# Substitutions in a helical minibinder against a head-tail adaptor protein

The starting design is a 76-residue minibinder that lays two helices against the head-tail adaptor protein of *Caldanaerobacter subterraneus*. All structures and binding outcomes described here are computed, not measured.

Target sequence: MNAGDLKHKIQILSKQTIVDKEGFPKEDYVVFANVWAKVTPTQGREFYQAAAVQAEKDMKFTIRYRKGITNDMQVKYNNQIYRIKSIIDWNEEHKYIDLICEAIIDG

Starting design: DKKKILMIIYDILQKRLDNLQEQQEAIVEAMKQQGEGEEEQQQLQQQVEELVEQQDIVEYYLFVIEDMLYEILRSQ

The two are predicted to dock like this:
């Protein structure tokens, strides 16, 4: 992995529970980071792989290691919001992380 | 010694990035503890945005240095 592979800019959003003026809890999203990423569509995870795991329109974002990313965060890329399903640290080396994401399709 | 210089700069920038992230985390934590005024929340939000921009710049230079180091290693 090198810098030439991280060609796309993405935004990571943190979900925060805040209290409004009336004291009711409210979710809001705050920018956690703007990072460069390698973007890999996971539609190549094939239908036979779907027989063992649910096949969806997943996207893999590979970024430089960054602590503090959690599964309740979101990724914004090309005006599309993605939910983070899994966070994978490459070989425990703390150099690169794969964010396994699925597109959020609003009805 | 070009390689050695690049590795030193890389380490400095990486530590800078870690420090900026820690500053941002502290501000985000402060935003969660609110009964503060609307004015203070907007100021904290602005500080987060400035830190994110600084991190973006540092990360760009890290990309450039990684690419330079990769080319040196490939040519060996």
């Amino acid at each position: 992995m090198n810098a030439g592979d991280l060609k796309h800019k993405i935004q990571i959003l943190s979900k925060q529970t805040i209290v409004d003026k009336e004291g009711f809890p409210k979710e809001d999203y705050v920018v956690f980071a703007n990072v460069w990423a390698k973007v890999t569509p996971t539609q190549g995870r094939e239908f036979y792989q779907a027989a063992a795991v649910q096949a969806e329109k997943d996207m893999k974002f590979t970024i430089r290691y960054r602590k503090g990313i959690t599964n309740d965060m979101q990724v914004k890329y090309n005006n599309q919001i993605y939910r983070i399903k899994s966070i994978i640290d490459w070989n425990e080396e703390h150099k690169y992380i794969d964010l396994i994401c699925e597109a959020i399709i609003d009805g | 010694d070009k390689k050695k210089i690049l590795m030193i700069i890389y380490d400095i920038l990486q530590k800078r990035l870690d420090n900026l992230q820690e500053q941002q985390e502290a501000i985000v934590e402060a935003m969660k503890q609110q009964g503060e005024g609307e004015e203070e929340q907007q100021q904290l939000q602005q500080q987060v945005e400035e830190l994110v921009e600084q991190q973006d710049i540092v990360e760009y230079y890290l990309f450039v240095i990684e690419d330079m180091l990769y080319e040196i290693l490939r040519s060996q």

On the binder's first helix, Gln21, Gln24 and Lys32 hydrogen-bond to the target's Lys67 backbone, Phe32 backbone and Gln16, respectively. On the second, Asp56 and Glu66 form salt bridges with the target's Lys9 and Arg64, while Phe63 rests among its Ala3, Leu6, Trp36 and Arg64. Each round modifies the best design so far, called the parent sequence.

## Round 1: F63L/E66N/D67Q/Y70R

The predicted effect of F63L/E66N/D67Q/Y70R on binding is a reduction. No reliable placement emerges for the variant. These second-helix substitutions shrink the side chain beside target Trp36 and remove the acid paired with target Arg64, while Asp67 and Tyr70 had little contact to lose. The shift toward positive charge may suit this basic surface poorly.

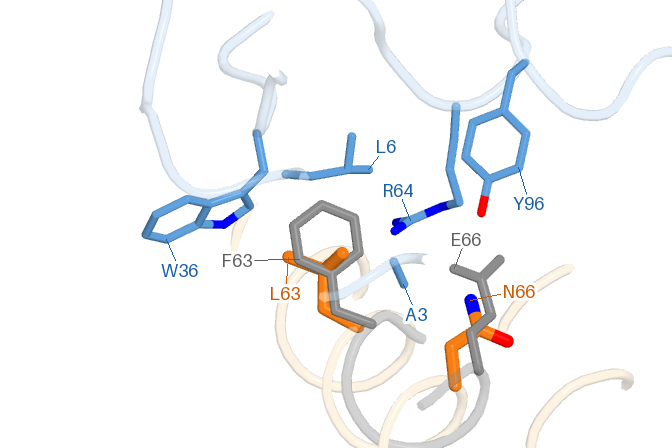
F63L/E66N near target Ala3, Leu6, Trp36 and Arg64, with old side chains gray, new ones orange and target residues blue. These views use one predicted model apiece and draw its polar contacts as dashes; the description keeps to bonds found in a majority of the models.

## Round 2: E22P

Predicted affinity for the E22P variant goes down. Binder Glu22 has no lasting target contact, yet the variant cannot be placed with confidence. Proline lacks the amide hydrogen needed within a helix and probably distorts the first one.

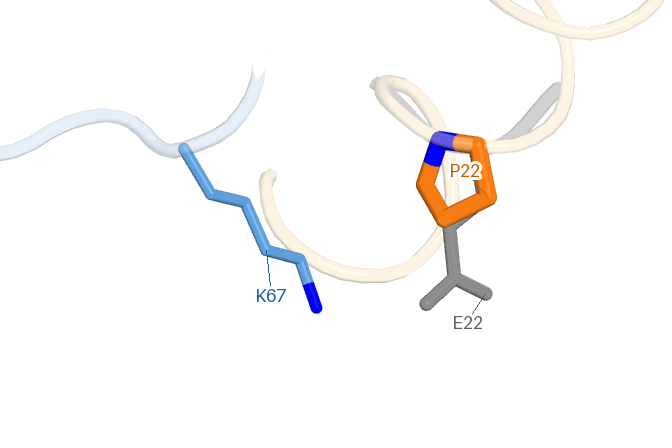
E22P near target Lys67.

## Round 3: Q21E/Q55E

The computed affinity conferred by Q21E/Q55E trails that of the parent sequence. The two binder glutamines hydrogen-bond to the target's Lys67 backbone and Arg66, respectively, and the variant's position is uncertain. Glutamate offers favorable charge here but cannot donate hydrogen bonds, which may matter at either site.

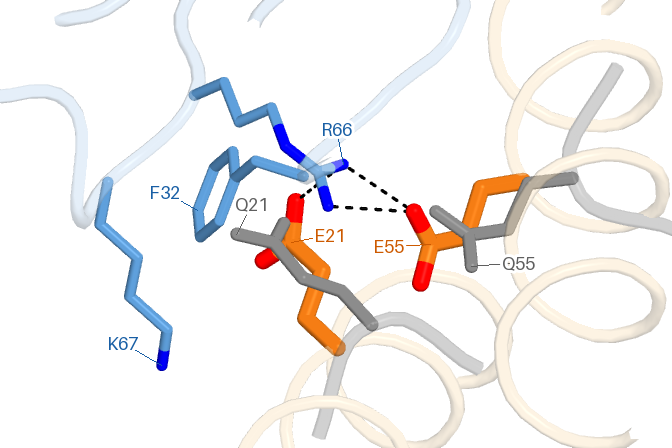
Q21E/Q55E near target Phe32, Arg66 and Lys67.

## Round 4: D1S/E38L/D56E/E59D

By prediction, the D1S/E38L/D56E/E59D variant may well bind more tightly than the parent sequence. On the second helix, the longer Glu56 keeps the salt bridge to target Lys9 and also reaches target Asn34. The shorter Asp59 forms a salt bridge with target Arg64, which glutamate merely lay against. Binder Tyr60 gains target Trp36, and binder Gln21 bonds to target Arg66.

Positions 1 and 38 make no consistent contact before or after, so better-fitting acids are the likely, though unisolated, explanation. All four substitutions are carried forward.

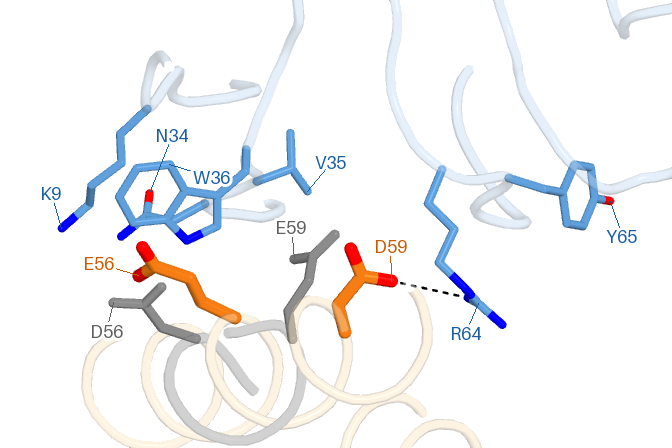
D56E/E59D near target Lys9, Asn34, Trp36 and Arg64.

## Round 5: Q14N/Q21S

When introduced into this binder, Q14N/Q21S is predicted to impair binding. Both first-helix side chains become shorter. Position 14 gives up its hydrogen bond to target Arg64, and position 21 its bonds to target Arg66 and the Lys67 backbone. Reach seems important, and a new salt bridge from binder Glu22 to target Lys67 does not compensate.

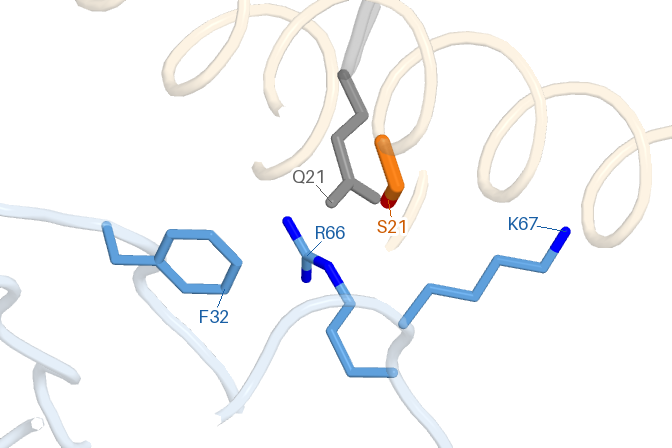
Q21S near target Phe32, Arg66 and Lys67.

## Round 6: Q41K/E56N

The Q41K/E56N variant, set against the parent sequence, is modelled as a much weaker binder. It has no dependable binding arrangement. Binder Gln41 only grazed target Val19, whereas Glu56 paired with target Lys9, so removing that acid is the more plausible cause.

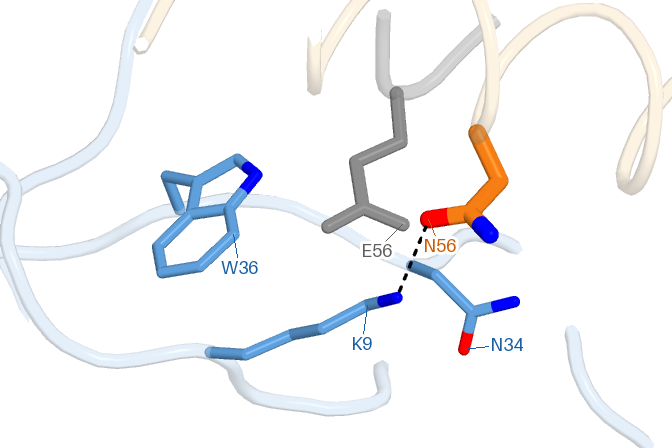
E56N near target Lys9, Asn34 and Trp36.

## Round 7: Q24S/E56R

The expected effect of Q24S/E56R on binding is a large reduction. The modelling does not settle on a complex. Arginine at binder position 56 would confront target Lys9 with a like charge, and Ser24 may be too short to bond to the target's Phe32 backbone.

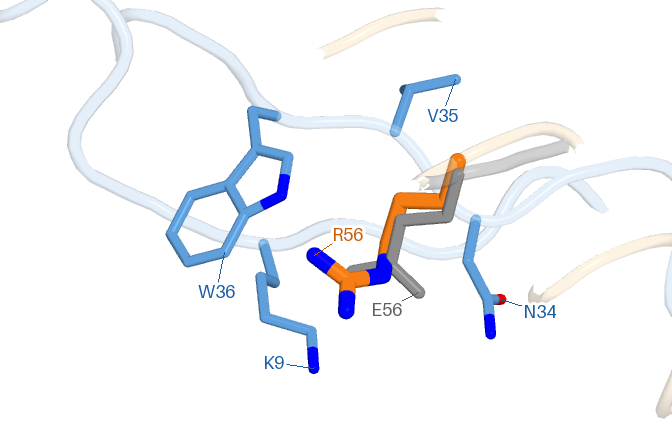
Q24S/E56R laid onto the parent's pose, showing E56R near target Lys9, Asn34 and Trp36.

## Round 8: Q21E/E56H

Predicted affinity for the Q21E/E56H variant falls. Binder Glu21 forms a salt bridge with target Arg66 but lets go of Lys67. Binder His56 lies against target Lys9, Asn34 and Trp36 and bonds to the Asn34 backbone, without a salt bridge. Binder Gln14 also loses its bond to target Arg64. As in the previous two rounds, the decline accompanies loss of the acid at 56, suggesting that broader contact cannot replace its charge.

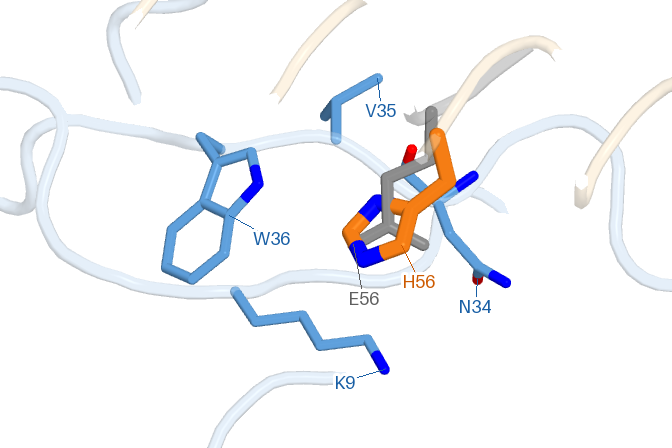
E56H near target Lys9, Asn34 and Trp36.

## Round 9: Y10H/V28L

The modelled affinity conferred by Y10H/V28L exceeds that of the parent sequence. On the first helix, His10 surrenders tyrosine's hydrogen bond to target Arg64, while Leu28 meets target Gln16 as valine did. Binder Leu17 and Phe63 gain target Arg66 and Gly4, respectively, and binder Gln21 draws away from target Lys67. The helices may sit better, but the contacts do not clearly explain the gain. Both substitutions are kept.

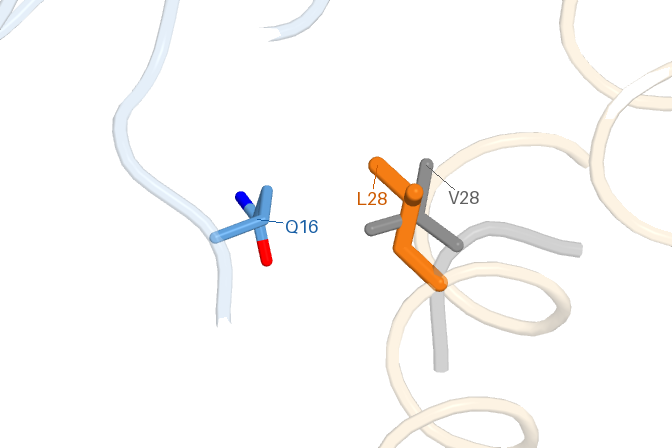
V28L beside target Gln16.

## Round 10: F63I

Taken alone, the F63I variant may well bind more tightly than the parent sequence, according to the prediction. In the parent, binder Phe63 touches target Ala3, Gly4 and Leu6. Isoleucine retains Ala3 and Leu6 and also meets Trp36 and Arg64, so its compact, branched shape appears to fit this largely hydrophobic patch better.

Binder Glu25 gains a salt bridge to target Lys67 and binder Asp67 reaches target Gly4, although binder Leu17 and Gln21 lose interactions with target Arg66. F63I joins the parent sequence.

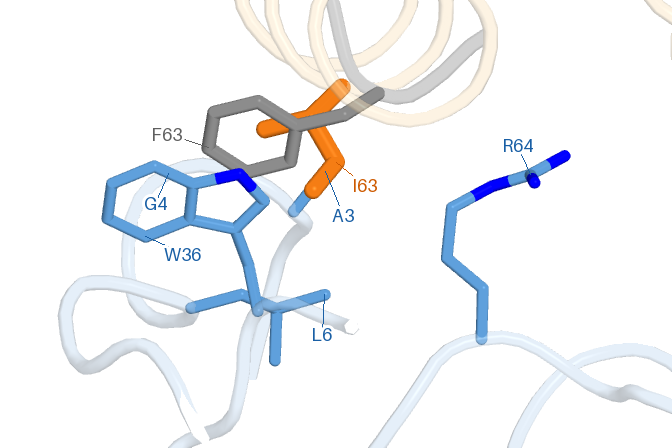
F63I among target Ala3, Gly4, Leu6, Trp36 and Arg64.

## Round 11: Y70H

Introducing Y70H has essentially no predicted effect on binding. Late in the second helix, histidine keeps tyrosine's contact with target Asn2 and adds a hydrogen bond, perhaps offset by the loss of the salt bridge between binder Glu25 and target Lys67. Tyr70 stays.

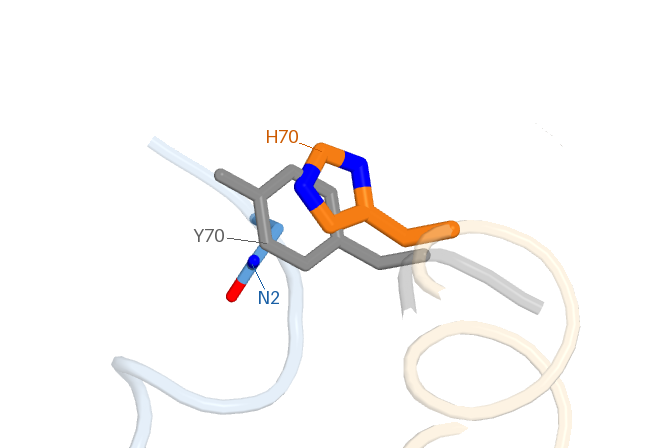
Y70H beside target Asn2.

## Round 12: E22D/Q41L

The E22D/Q41L variant is a stronger predicted binder than the parent sequence. Binder Asp22 forms a salt bridge with target Lys67, which glutamate only brushed. Early in the second helix, Leu41 extends glutamine's contact with target Val19 to Thr17 and Ile18, a strand surface suited to a nonpolar partner. Binder Leu28 also settles against target Gln16 and Phe32. Either substitution could be responsible, and both are adopted.

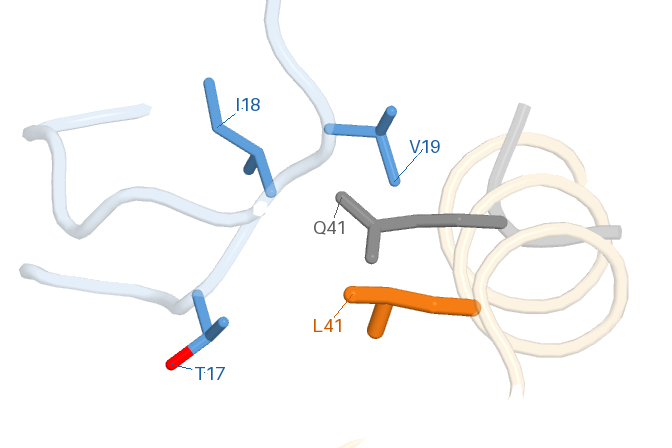
Q41L against target Thr17, Ile18 and Val19.

## Round 13: Q21E/Q42A

The computed effect of Q21E/Q42A on binding is a sharp reduction. Binder positions 21 and 42 lose hold of target Arg66 and Val19, respectively, and binder Leu41 leaves target Thr17. Losses at such distant sites suggest that the whole binder shifts.

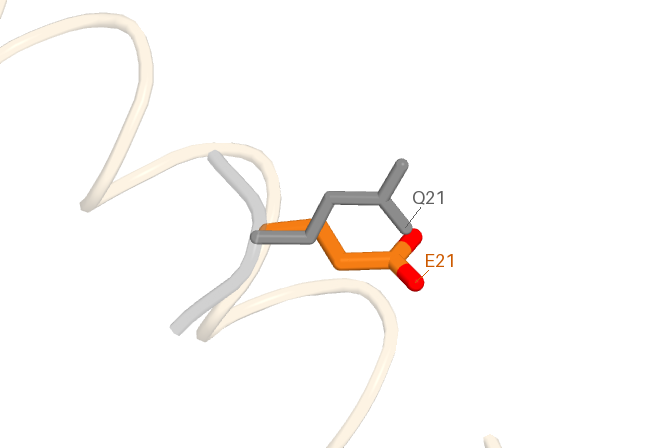
Q21E, with the old binder laid onto the new pose and no target residue close enough to draw.

## Round 14: Q21E/Q24H/Q42A/Q43E

Predicted affinity for the Q21E/Q24H/Q42A/Q43E variant drops steeply. No trustworthy complex is obtained. The variant repeats the preceding pair and also replaces binder Gln24, which bonds to the target's Phe32 backbone, and Gln43, which has no stable partner. Their separate effects cannot be resolved.

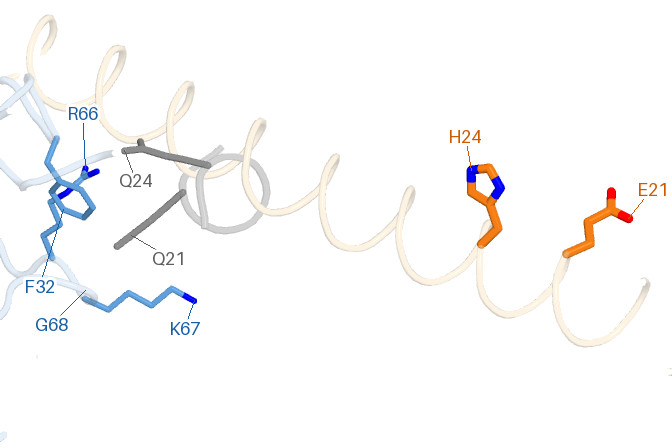
The variant laid onto the parent's pose, showing Q21E/Q24H near target Phe32, Arg66 and Lys67.

## Round 15: Q24H/Q42A

The expected affinity conferred by Q24H/Q42A roughly equals that of the parent sequence. Binder His24 trades the backbone hydrogen bond for contact with target Phe32, and binder Ala42 still touches target Val19. These may be adequate replacements, although binder Gln21 and Leu28 lose target Arg66 and Gln16. The parent sequence is unchanged.

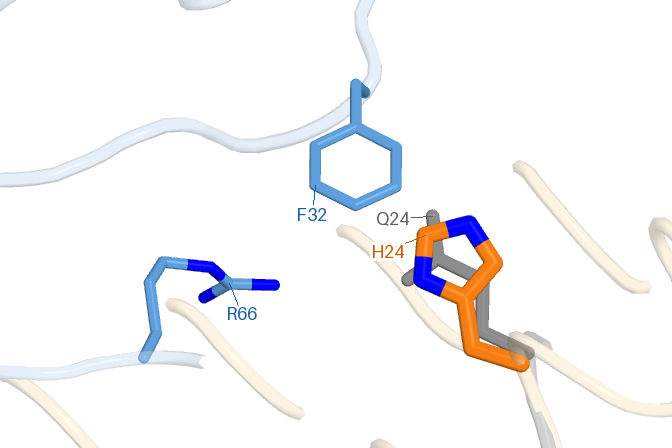
Q24H near target Phe32 and Arg66.

## Round 16: Q21E/Q24H

The prediction is that the Q21E/Q24H variant may well bind far less tightly than the parent sequence. Its placement is unresolved. The replaced glutamines lie a helical turn apart, facing target Arg66 and Phe32. Since Q24H was tolerated alongside Q42A, the loss points to Q21E or to the pairing.

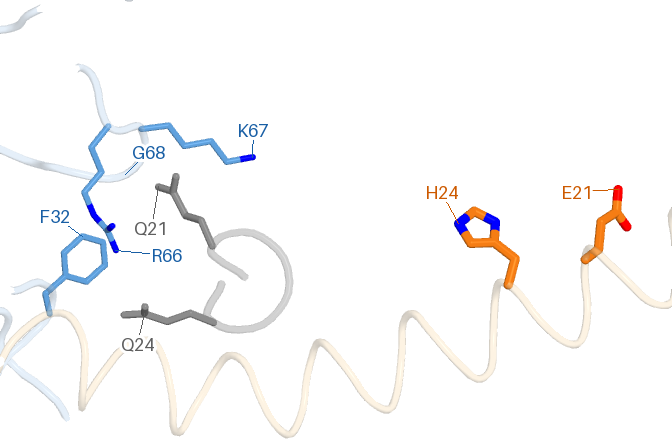
Q21E/Q24H laid onto the parent's pose, near target Phe32, Arg66 and Lys67.

## Round 17: Q24H/D67E

When introduced into this binder, Q24H/D67E leaves predicted binding about the same. Binder His24 again exchanges a hydrogen bond for contact with target Phe32. The longer binder Glu67 adds a bond to the target's Gly4 backbone, while binder Gln21 loses target Arg66. Gains and losses appear to balance, and neither substitution is kept.

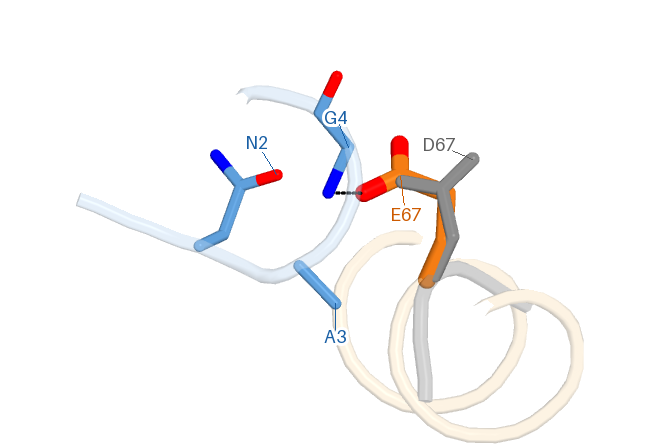
D67E near target Asn2, Ala3 and Gly4.

## Round 18: L62I/E66Y

Set against the parent sequence, the L62I/E66Y variant is a far weaker binder in the model. Binder Ile62 touches target Arg64 as leucine did, but Tyr66 abandons that arginine for target Ala3, and binder Asp67 loses target Gly4. The missing salt bridge at binder position 66 is the likeliest cause.

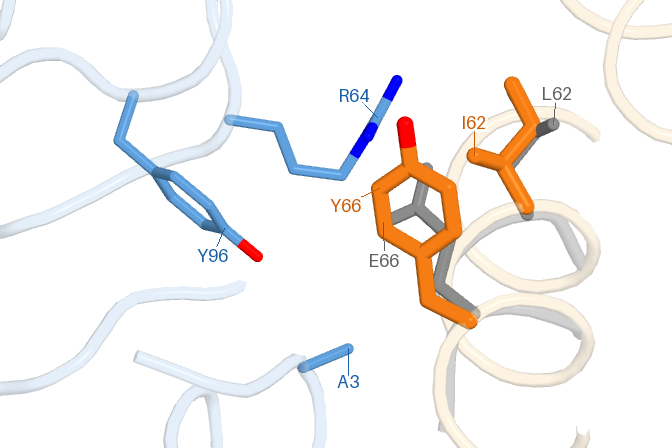
L62I/E66Y near target Ala3, Arg64 and Tyr96.

## Round 19: Q21E

The predicted effect of Q21E on binding is about neutral. Binder Glu21 keeps the contact with target Arg66 and adds a salt bridge, perhaps offset by the cost of shedding water from a charged group. Q21E alone therefore does not explain the steep losses of rounds 13, 14 and 16, which seem to arise from combinations. Gln21 is retained.

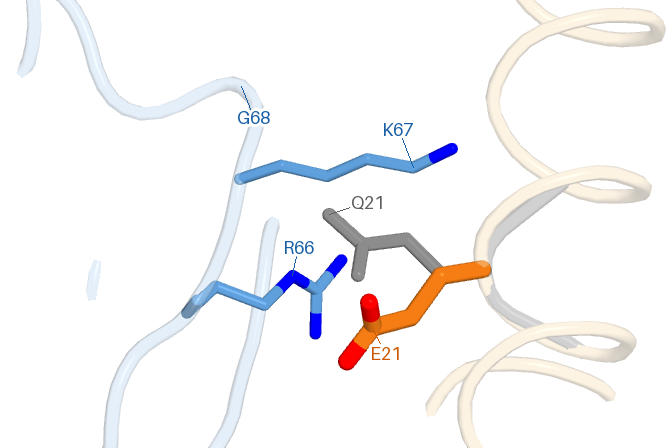
Q21E near target Arg66, Lys67 and Gly68.

## What the target wants from a binder

The best design overall is the round 12 variant, D1S/Y10H/E22D/V28L/E38L/Q41L/D56E/E59D/F63I relative to the start. Its predicted binding is far better than the starting design's, and its interface is modelled with confidence.

Final design: SKKKILMIIHDILQKRLDNLQDQQEAILEAMKQQGEGLEELQQLQQQVEELVEQQEIVDYYLIVIEDMLYEILRSQ

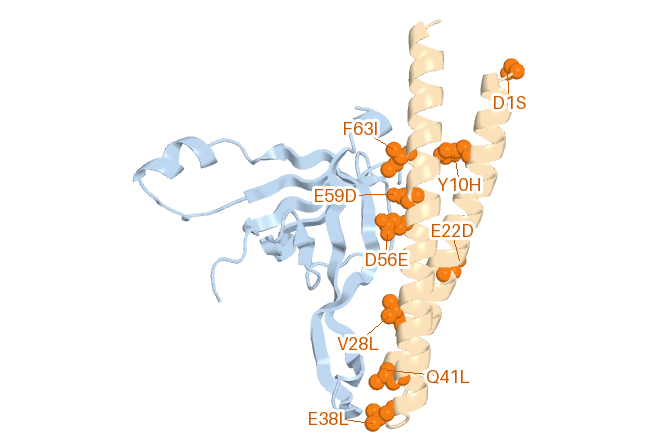
The final complex, with the target pale blue, the binder pale orange and side chains that differ from the start as orange spheres.

The predictions favor acids opposite the target's basic residues: binder Glu56 for Lys9, Asp59 and Glu66 for Arg64, and Asp22 and Glu25 for Lys67. Binder glutamines at 14, 24 and 55 supply hydrogen bonds to target Arg64, the Phe32 backbone and Arg66, with Gln21 resting against Arg66.

They also favor aliphatic side chains on the target's nonpolar patches. Binder Ile63, against target Ala3, Leu6 and Trp36, is the only gain traced to a single substitution. Binder Leu41 covers target Thr17, Ile18 and Val19, Leu28 meets Gln16 and Phe32, and Leu38 meets Pro25.

The changes to avoid in the binder are proline within the first helix and, on the evidence of combined substitutions, removing the acid at 56 or 66, shortening Gln14 and Gln21 together, or pairing Q21E with Q24H or Q42A. Additional contacts alone, as with Y70H and Q21E, do not ensure better predicted binding.